Q: The target is 4a-hydroxytetrahydrobiopterin dehydratase from Alicyclobacillus: MDTPVIEEVLQEWLQEHRDWSRQDKRIRKRFRFKTFPESIQFVNQVAEIAEEHNHHPFIQIDFRVVTLELTSWHARGITVLDLQLADKYDALVED

The starting nanobody, numbered sequentially, is: DVQLVESGGGLVQPGGSLRLSCAASESISSKYLDAWYRQGPGEQRELVAVILPRGSKDYADSVKGRFTISRDNAKNMVYLLMSNLRPEDTAVYYCNRGGLDPWGQGTQVTVSS

In silico complex, binder last:
């Protein structure tokens, strides 16, 4: 079963992922888009990944800004799965 | 895109050791984590070990002290050294780099007396 990553792992990951921040037991990133339809398209892509892995982020849509927060409820913290999914969500907007 | 090939599995007696290897077809970004997962008969795939590029590591409680993950960036390889193997370690072992997809075919480890 997944458990929260140890602090050393989380801190190294955050240093390599500066646009993600930690708030208690969640990691969080804001994604900014040029248009509202682009933000919705991103959310739909996130939903597909989340369904594929049966692990869903908190999603907040403020017009052209999408905020994702990831945590693992069953583990009561941030797990390797959360970090790997964050990488997949970043890949959706990277060139 | 990146092809992952696991190897090094086999049949071993309880208490034995094996070293698993994972070769990737091309280098990936050095910021991504590498992980070993395993899936036993009728079970879901579970995380075994993780390593980040600067060497931070973590393990599932069930394997702590017995398994060691390591990474050789020059050879684009990830390893899992398994010691003091138990029957419950029987599973197909998979490595994963940079994300959750793609998965290789895995390598079978069978621990039986």
């Amino acid at each position: 079963m997944d458990t929260p990553v140890i602090e050393e792992v989380l801190q190294e990951w955050l240093q390599e992922h500066r646009d993600w921040s930690r708030q208690d037991k969640r990691i969080r990133k804001r994604f900014r888009f040029k248009t509202f339809p682009e933000s919705i398209q991103f959310v739909n892509q996130v939903a597909e990944i989340a369904e594929e892995h049966n692990h869903h982020p908190f999603i907040q849509i403020d017009f052209r800004v999408v905020t994702l927060e990831l945590t693992s409820w069953h583990a009561r913290g941030i797990t390797v799965l959360d970090l790997q999914l964050a990488d997949k969500y970043d890949a959706l907007v990277e060139d | 895109d990146v092809q992952l090939v696991e190897s090094g599995g086999g049949l071993v007696q309880p208490g034995g050791s094996l070293r698993l290897s994972c070769a990737a077809s091309e280098s990936i970004s050095s910021k991504y984590l590498d992980a070993w997962y395993r899936q036993g008969p009728g079970e879901q795939r579970e995380l075994v070990a993780v390593i980040l590029p600067r060497g931070s590591k973590d393990y599932a409680d069930s394997v702590k002290g017995r398994f060691t993950i390591s990474r050789d960036n020059a050879k684009n390889m990830v390893y899992l050294l398994m010691s003091n193997l138990r029957p419950e370690d029987t599973a197909v072992y998979y490595c994963n780099r940079g994300g959750l997809d793609p998965w290789g075919q895995g390598t079978q480890v069978t621990v039986s007396s």

A: Every structure and binding effect here is a computed prediction, not a measurement.

Q: The first design puts threonine in place of the nanobody's Lys31, tyrosine in place of Val50, isoleucine in place of Asp58 and serine in place of Leu100. Is predicted binding stronger or weaker?

A: On the target, Lys31 touches His17 and pairs with Glu94, Val50 meets Val80, Asp58 meets Ile6, and Leu100 nestles among His53, Leu81, Gln84, Leu85 and Lys88. The prediction is much weaker, with no reliable pose. Serine probably leaves Leu100's largely greasy site underfilled, though any of the mutations could contribute.

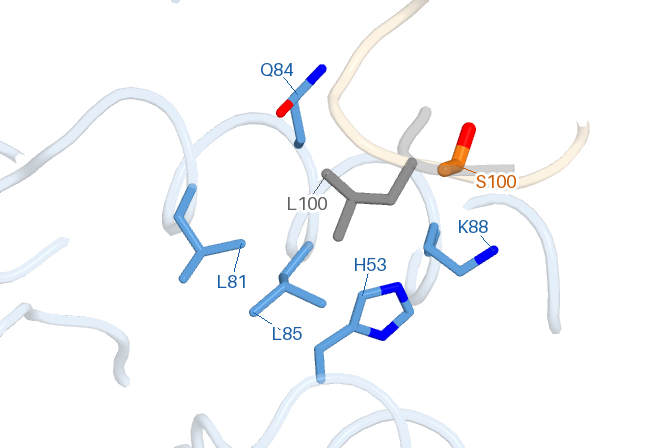
Serine in place of Leu100 near His53, Leu81 and Leu85, with old side chains gray, new ones orange and target residues blue. Only one of the repeated predictions is pictured each time, with dashes for its possible hydrogen bonds; some don't hold up in repeat predictions, and the text doesn't count them.

Q: Take proline in place of Leu33, glutamate in place of Gly99, tryptophan in place of Leu100 and alanine in place of Asp101. I can only afford improvements. Does this qualify?

A: Leu33 lies against the target's Val80, Leu83 and Gln84, Gly99 grazes Gln84, and Asp101 pairs with Lys88 near the like-charged Glu52. It doesn't; predicted binding falls sharply, and no clear complex emerges. Lost hydrophobic contact and a lost salt bridge may both matter.

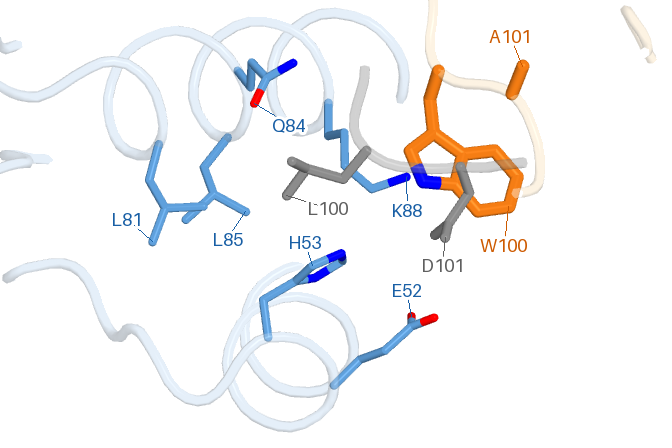
Tryptophan at 100 and alanine at 101, near the target's Glu52 and Lys88.

Q: What is your verdict on glutamate in place of Val50, phenylalanine in place of Leu52, isoleucine in place of Arg54 and lysine in place of Gly99?

A: Leu52 rests on the target's Val9, Glu12 and Trp13, while Arg54 contacts Glu12 and forms a salt bridge with Glu16. Very unfavourable, as modelled, with uncertain docking. Putting a charge beside Val80 and removing Glu16's partner both look costly.

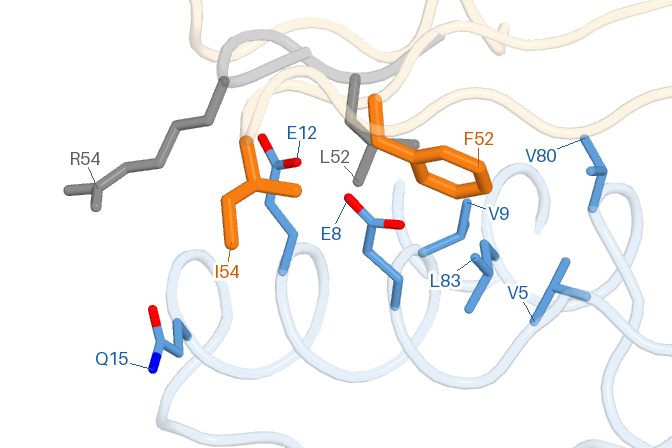
Phenylalanine at 52 and isoleucine at 54, near the target's Val9 and Glu12.

Q: Are histidine in place of Gly55, glycine in place of Asp58, tyrosine in place of Leu100 and isoleucine in place of Asp101 harmful or helpful together?

A: Gly55 only brushes the target's Glu12; the others touch Ile6 and the patch around Lys88. The set is predicted to be very harmful. The nanobody shifts, Tyr100 holds only the target's His53, and the Lys88 salt bridge disappears. Its Tyr37 and Ser56 also lose hydrogen bonds to Gln84 and Glu8, suggesting that the disruption spreads across the interface.

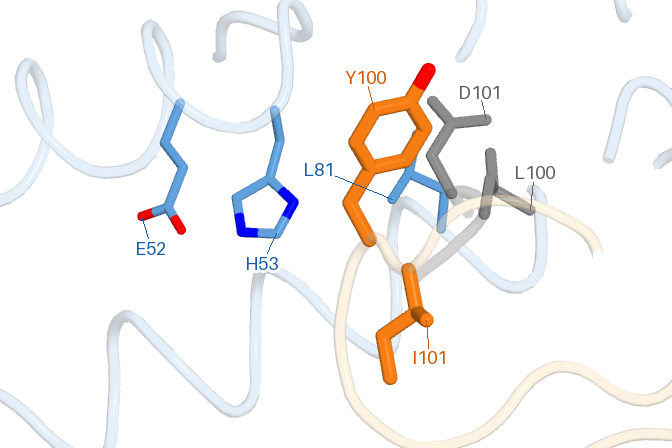
Tyrosine at 100 and isoleucine at 101, near the target's Glu52, His53 and Leu81.

Q: What is your best estimate for tryptophan in place of Leu33 with arginine in place of Leu52?

A: Both leucines cover hydrophobic patches, around the target's Leu83 and Trp13 respectively. Binding weakens greatly, by this estimate, and the pose is unresolved. Tryptophan may be too bulky, and arginine too polar.

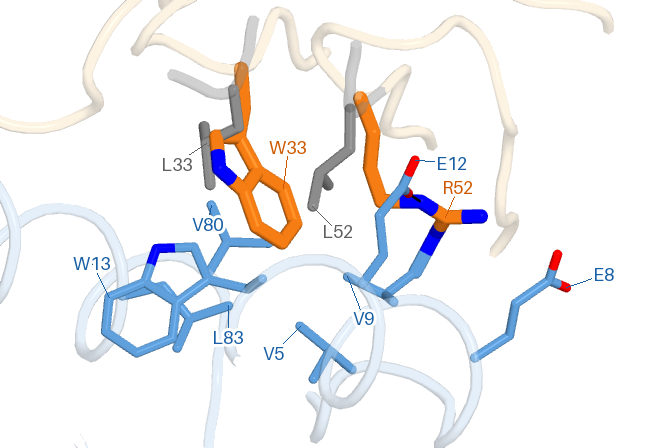
Tryptophan at 33 and arginine at 52, near the target's Val9, Trp13 and Leu83.

Q: Label this one gain, loss or neutral: isoleucine in place of Leu33, histidine in place of Leu52, methionine in place of Arg54 and leucine in place of Gly98.

A: Gly98 has no lasting contact; the rest meet the target around Leu83, Trp13 and Glu16. A large predicted loss, without a dependable pose. Histidine is more polar than leucine and methionine cannot form a salt bridge, so even isoleucine's modest change of shape cannot be judged separately.

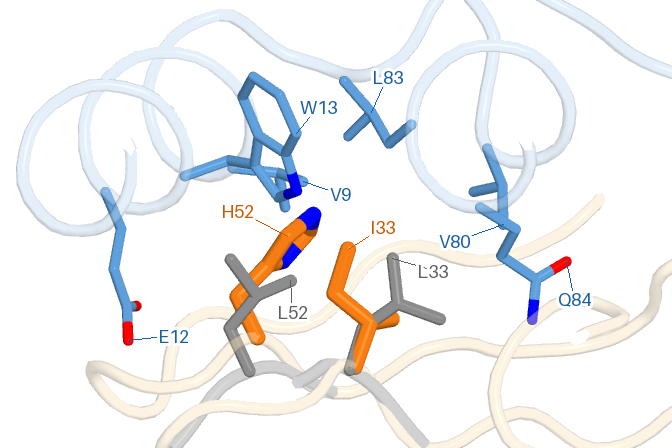
Histidine at 52 and isoleucine at 33, near the target's Trp13 and Leu83.

Q: With glycine in place of Leu33 and asparagine in place of Arg54, is binding stronger or weaker?

A: The old residues reach the target's Val80 patch and Glu16. Far weaker, in the prediction, with no settled placement. Glycine offers no side chain to bury, and asparagine lacks arginine's reach and charge.

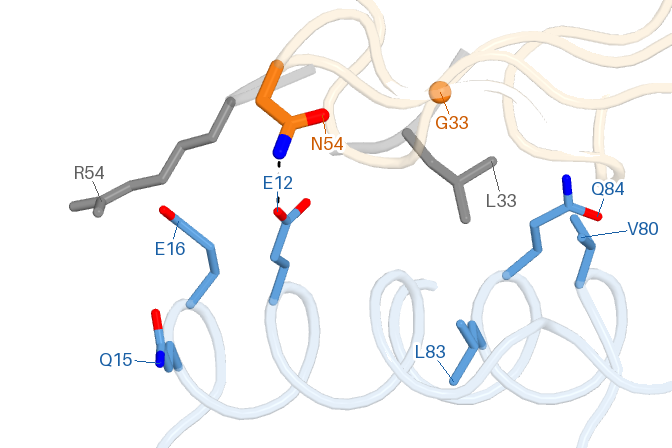
Asparagine at 54 and glycine at 33, near the target's Glu16 and Val80.

Q: Would proline in place of Leu33, leucine in place of Asp34, phenylalanine in place of Leu100 and glycine in place of Asp101 earn a share of my budget?

A: Asp34 makes no regular contact, while the others line the target's stretch from Val80 to Lys88. No; computed binding drops steeply and the pose is unreliable. Proline may distort the nanobody's strand, and Lys88 again loses its partner.

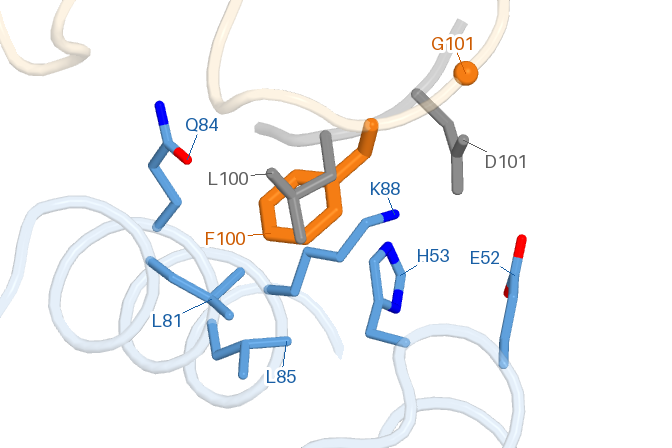
Phenylalanine at 100 and glycine at 101, near the target's His53 and Lys88.

Q: How would you judge arginine in place of Gly55 with tyrosine in place of Ser56?

A: Beside Gly55, Ser56 sits against the target's Val9 and hydrogen-bonds to Glu8 and Glu12. Strongly unfavourable, by prediction, with no convincing complex. Large side chains probably crowd this close approach to the helix.

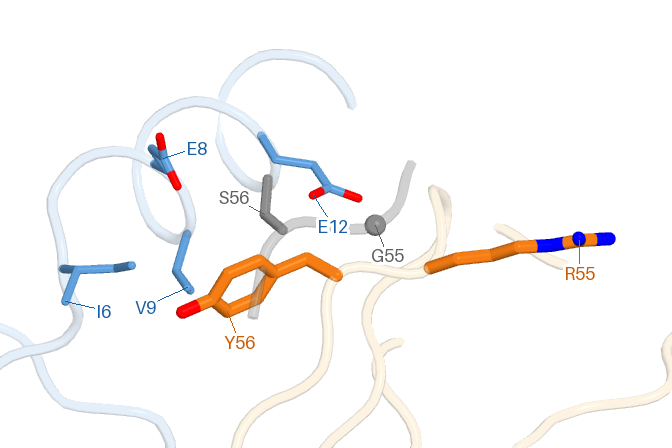
Tyrosine at 56 and arginine at 55, near the target's Glu8, Val9 and Glu12.

Q: Does it harm or help to put arginine in place of Leu33, valine in place of Leu52, lysine in place of Arg54 and tyrosine in place of Gly55?

A: Leu33 faces the target's Leu83, and the others gather around Glu12. It is predicted to harm greatly, leaving the docking unclear. Lysine preserves the charge at 54, but arginine at 33 and the shorter valine may spoil the hydrophobic fit.

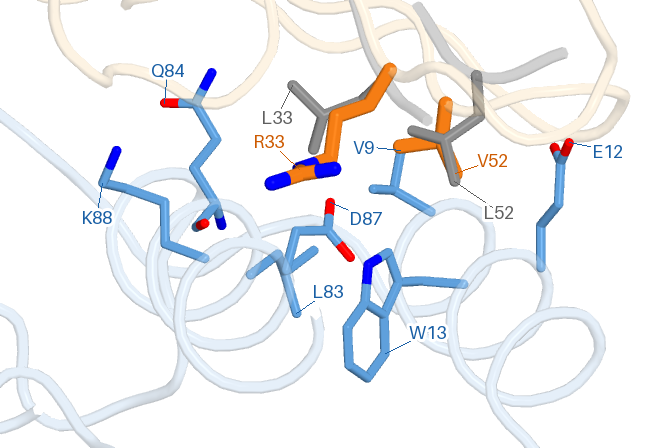
Arginine at 33 and valine at 52, near the target's Trp13 and Leu83.

Q: Would you estimate that methionine in place of Leu33 with alanine in place of Ser56 strengthens, weakens or preserves binding?

A: Leu33 touches the target's Val80, Leu83 and Gln84, and Ser56 bonds to Glu8 and Glu12. It strengthens binding, by this estimate, and becomes the parent sequence. Met33 keeps Leu83 and Gln84. Ala56 gives up the side-chain hydrogen bonds but stays against Glu8, Val9 and Glu12, retaining the backbone bond to Glu12, while Arg54 lies more snugly on Glu16. Small size may matter more than a hydroxyl at 56, though neither mutation is isolated.

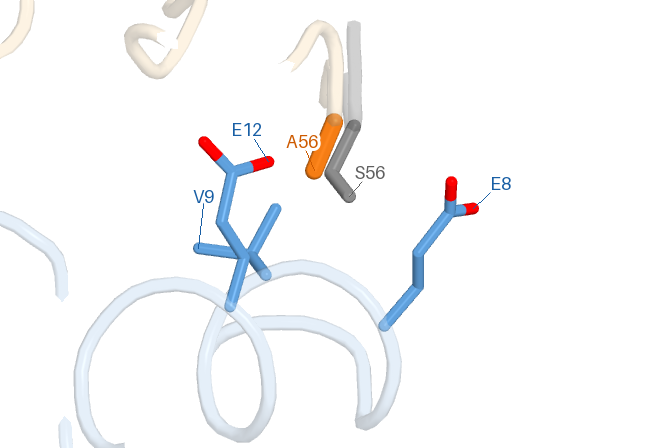
Alanine in place of Ser56, beside the target's Glu8, Val9 and Glu12.

Q: Is proline in place of Gly55 with isoleucine in place of Ala56 a gain, a loss or neutral?

A: Both old residues sit by the target's Glu12. A heavy predicted loss, with no trustworthy pose. Proline restricts the turn, and isoleucine probably needs more room than alanine leaves.

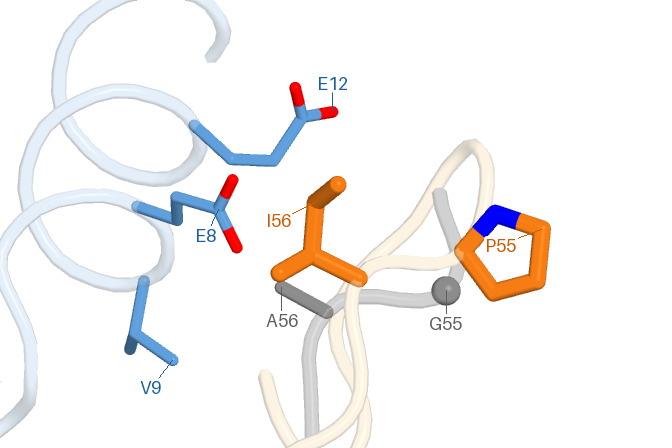
Isoleucine at 56 and proline at 55, near the target's Glu8, Val9 and Glu12.

Q: Which word fits histidine in place of Met33, isoleucine in place of Val50, serine in place of Arg54 and asparagine in place of Gly55: stronger or weaker?

A: The old residues touch the target around Leu83, Val80, Glu16 and Glu12, respectively. Much weaker, as computed, and the placement is doubtful. A polar ring beside Leu83 and the missing salt bridge are plausible causes.

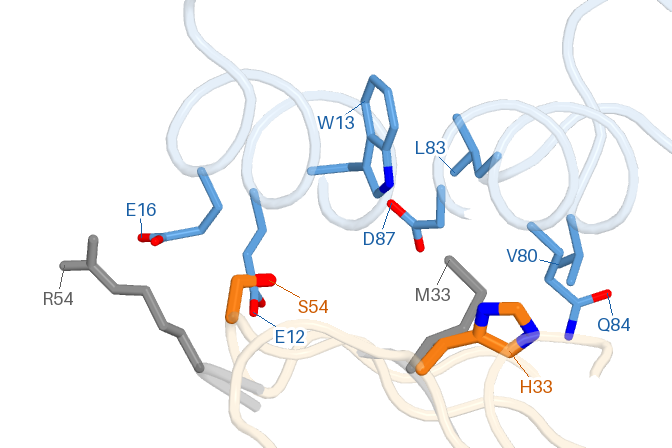
Histidine at 33 and serine at 54, near the target's Glu16 and Leu83.

Q: Does leucine in place of Asp34, alanine in place of Lys57, proline in place of Gly99 and tryptophan in place of Leu100 qualify for my budget?

A: Asp34 stays off the target, Lys57 skims Ile6 and Val9, Gly99 grazes Gln84, and Leu100 fills the site by Leu81. It qualifies; predicted binding rises greatly, making this the parent sequence. Pro99 takes over Leu100's whole site and adds backbone hydrogen bonds to His53 and Lys88. Trp100 moves onto Asp87, Lys88 and Ala91. The nanobody's Asn96 loses its bond to Gln84, but its Asp101 no longer sits near Glu52. Leu34 and Ala57 add no contacts. The rearranged loop probably explains the gain, though tryptophan's earlier showing in different company warns against crediting it alone.

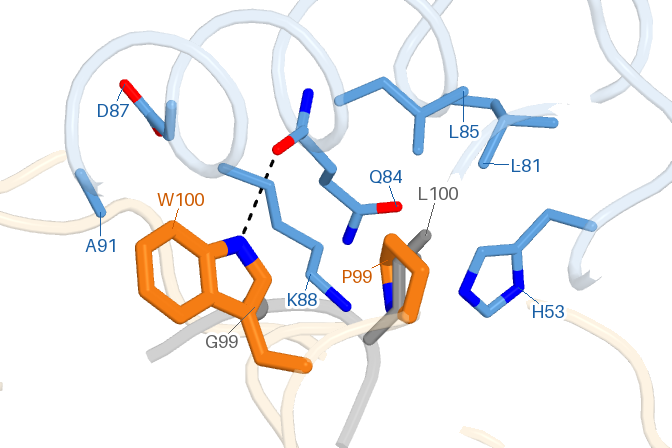
Tryptophan at 100 and proline at 99, near the target's His53, Leu81, Lys88 and Ala91.

Q: What verdict goes to isoleucine in place of Leu52, glutamine in place of Gly55, glycine in place of Ala57 and glutamine in place of Gly98?

A: Leu52 covers the target's Val9 and Trp13, Gly55 now has a backbone bond to Glu12, and the other two make only glancing contact. Very unfavourable, in the model, with no secure pose. The turn may depend on leucine's shape and glycine's flexibility.

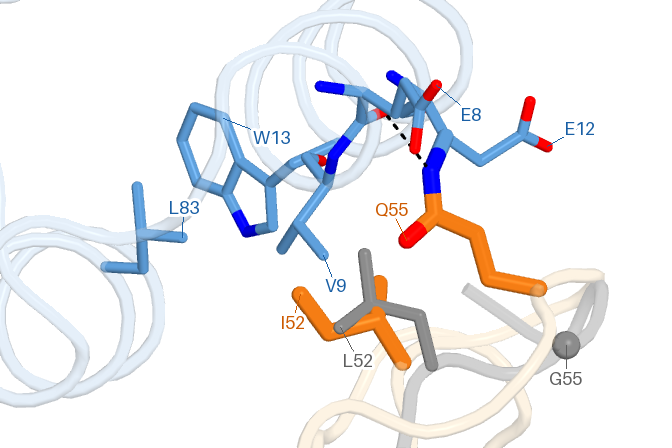
Isoleucine at 52 and glutamine at 55, near the target's Glu12 and Trp13.

Q: Is phenylalanine in place of Leu52 with tryptophan in place of Ala56 harmful or helpful?

A: Both old residues press on the target's Val9 and Glu12. The pair is predicted to be very harmful, and docking is indeterminate. The rings probably overfill the space against this helix.

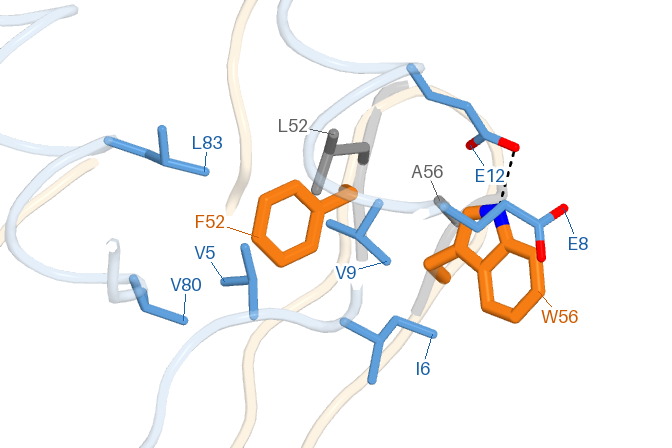
Phenylalanine at 52 and tryptophan at 56, near the target's Val9 and Glu12.

Q: What do you estimate for phenylalanine in place of both Tyr32 and Val50, leucine in place of Ala57 and valine in place of Gly98?

A: On the target, Tyr32 meets Asp87, Val50 meets Val80, Ala57 skims Ile6 and Val9, and Gly98 brushes Gln84. Binding weakens, by this estimate. Phe50 adds Met1 and Val9, Val98 settles against Gln84, Trp100 reaches Leu81, and Leu57 changes little. However, Phe32 loses Asp87, and Pro99 loses His53 and Leu81. The added bulk may unseat the proline.

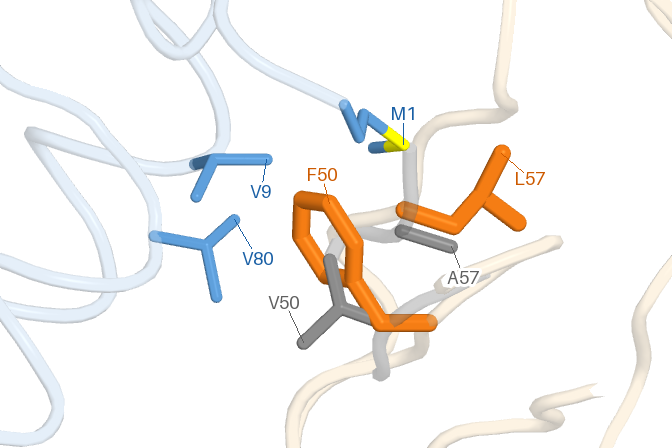
Phenylalanine at 50 and leucine at 57, near the target's Met1, Val9 and Val80.

Q: Which design is best overall?

A: The one carrying Met33, Leu34, Ala56, Ala57, Pro99 and Trp100, which is predicted to bind far better than the start, in a well-defined pose: DVQLVESGGGLVQPGGSLRLSCAASESISSKYMLAWYRQGPGEQRELVAVILPRGAADYADSVKGRFTISRDNAKNMVYLLMSNLRPEDTAVYYCNRGPWDPWGQGTQVTVSS

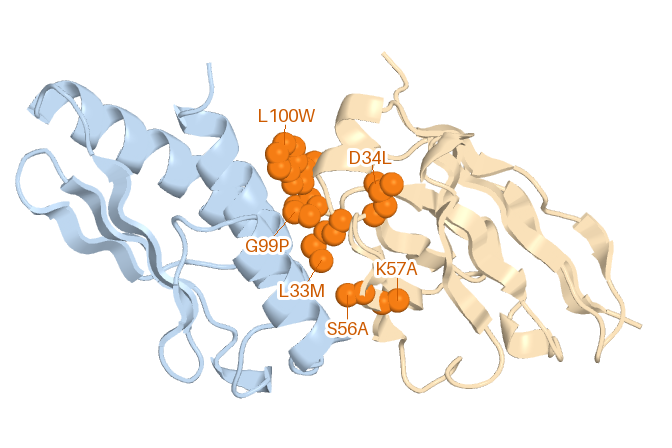
The final complex, with the target pale blue, the nanobody pale orange and the changed side chains as orange spheres.

Q: What does this target want from a binder?

A: The predictions favor nonpolar residues fitted closely to its helices: Met33 against Leu83, Val50 against Val80, Leu52 against Val9 and Trp13, Pro99 in the site by Leu81 and Leu85, and Trp100 over Lys88 and Ala91. They favor a compact Gly55 and Ala56 beside Glu12, with the binder's Lys31 and Arg54 pairing with Glu94 and Glu16, Tyr32 against Asp87, and Tyr37 bonding to Gln84. They disfavor bulk at 55 and 56, rings or charges at 33, 50 and 52, and giving up Arg54. Because the mutations come in groups, these preferences are inferences from combinations.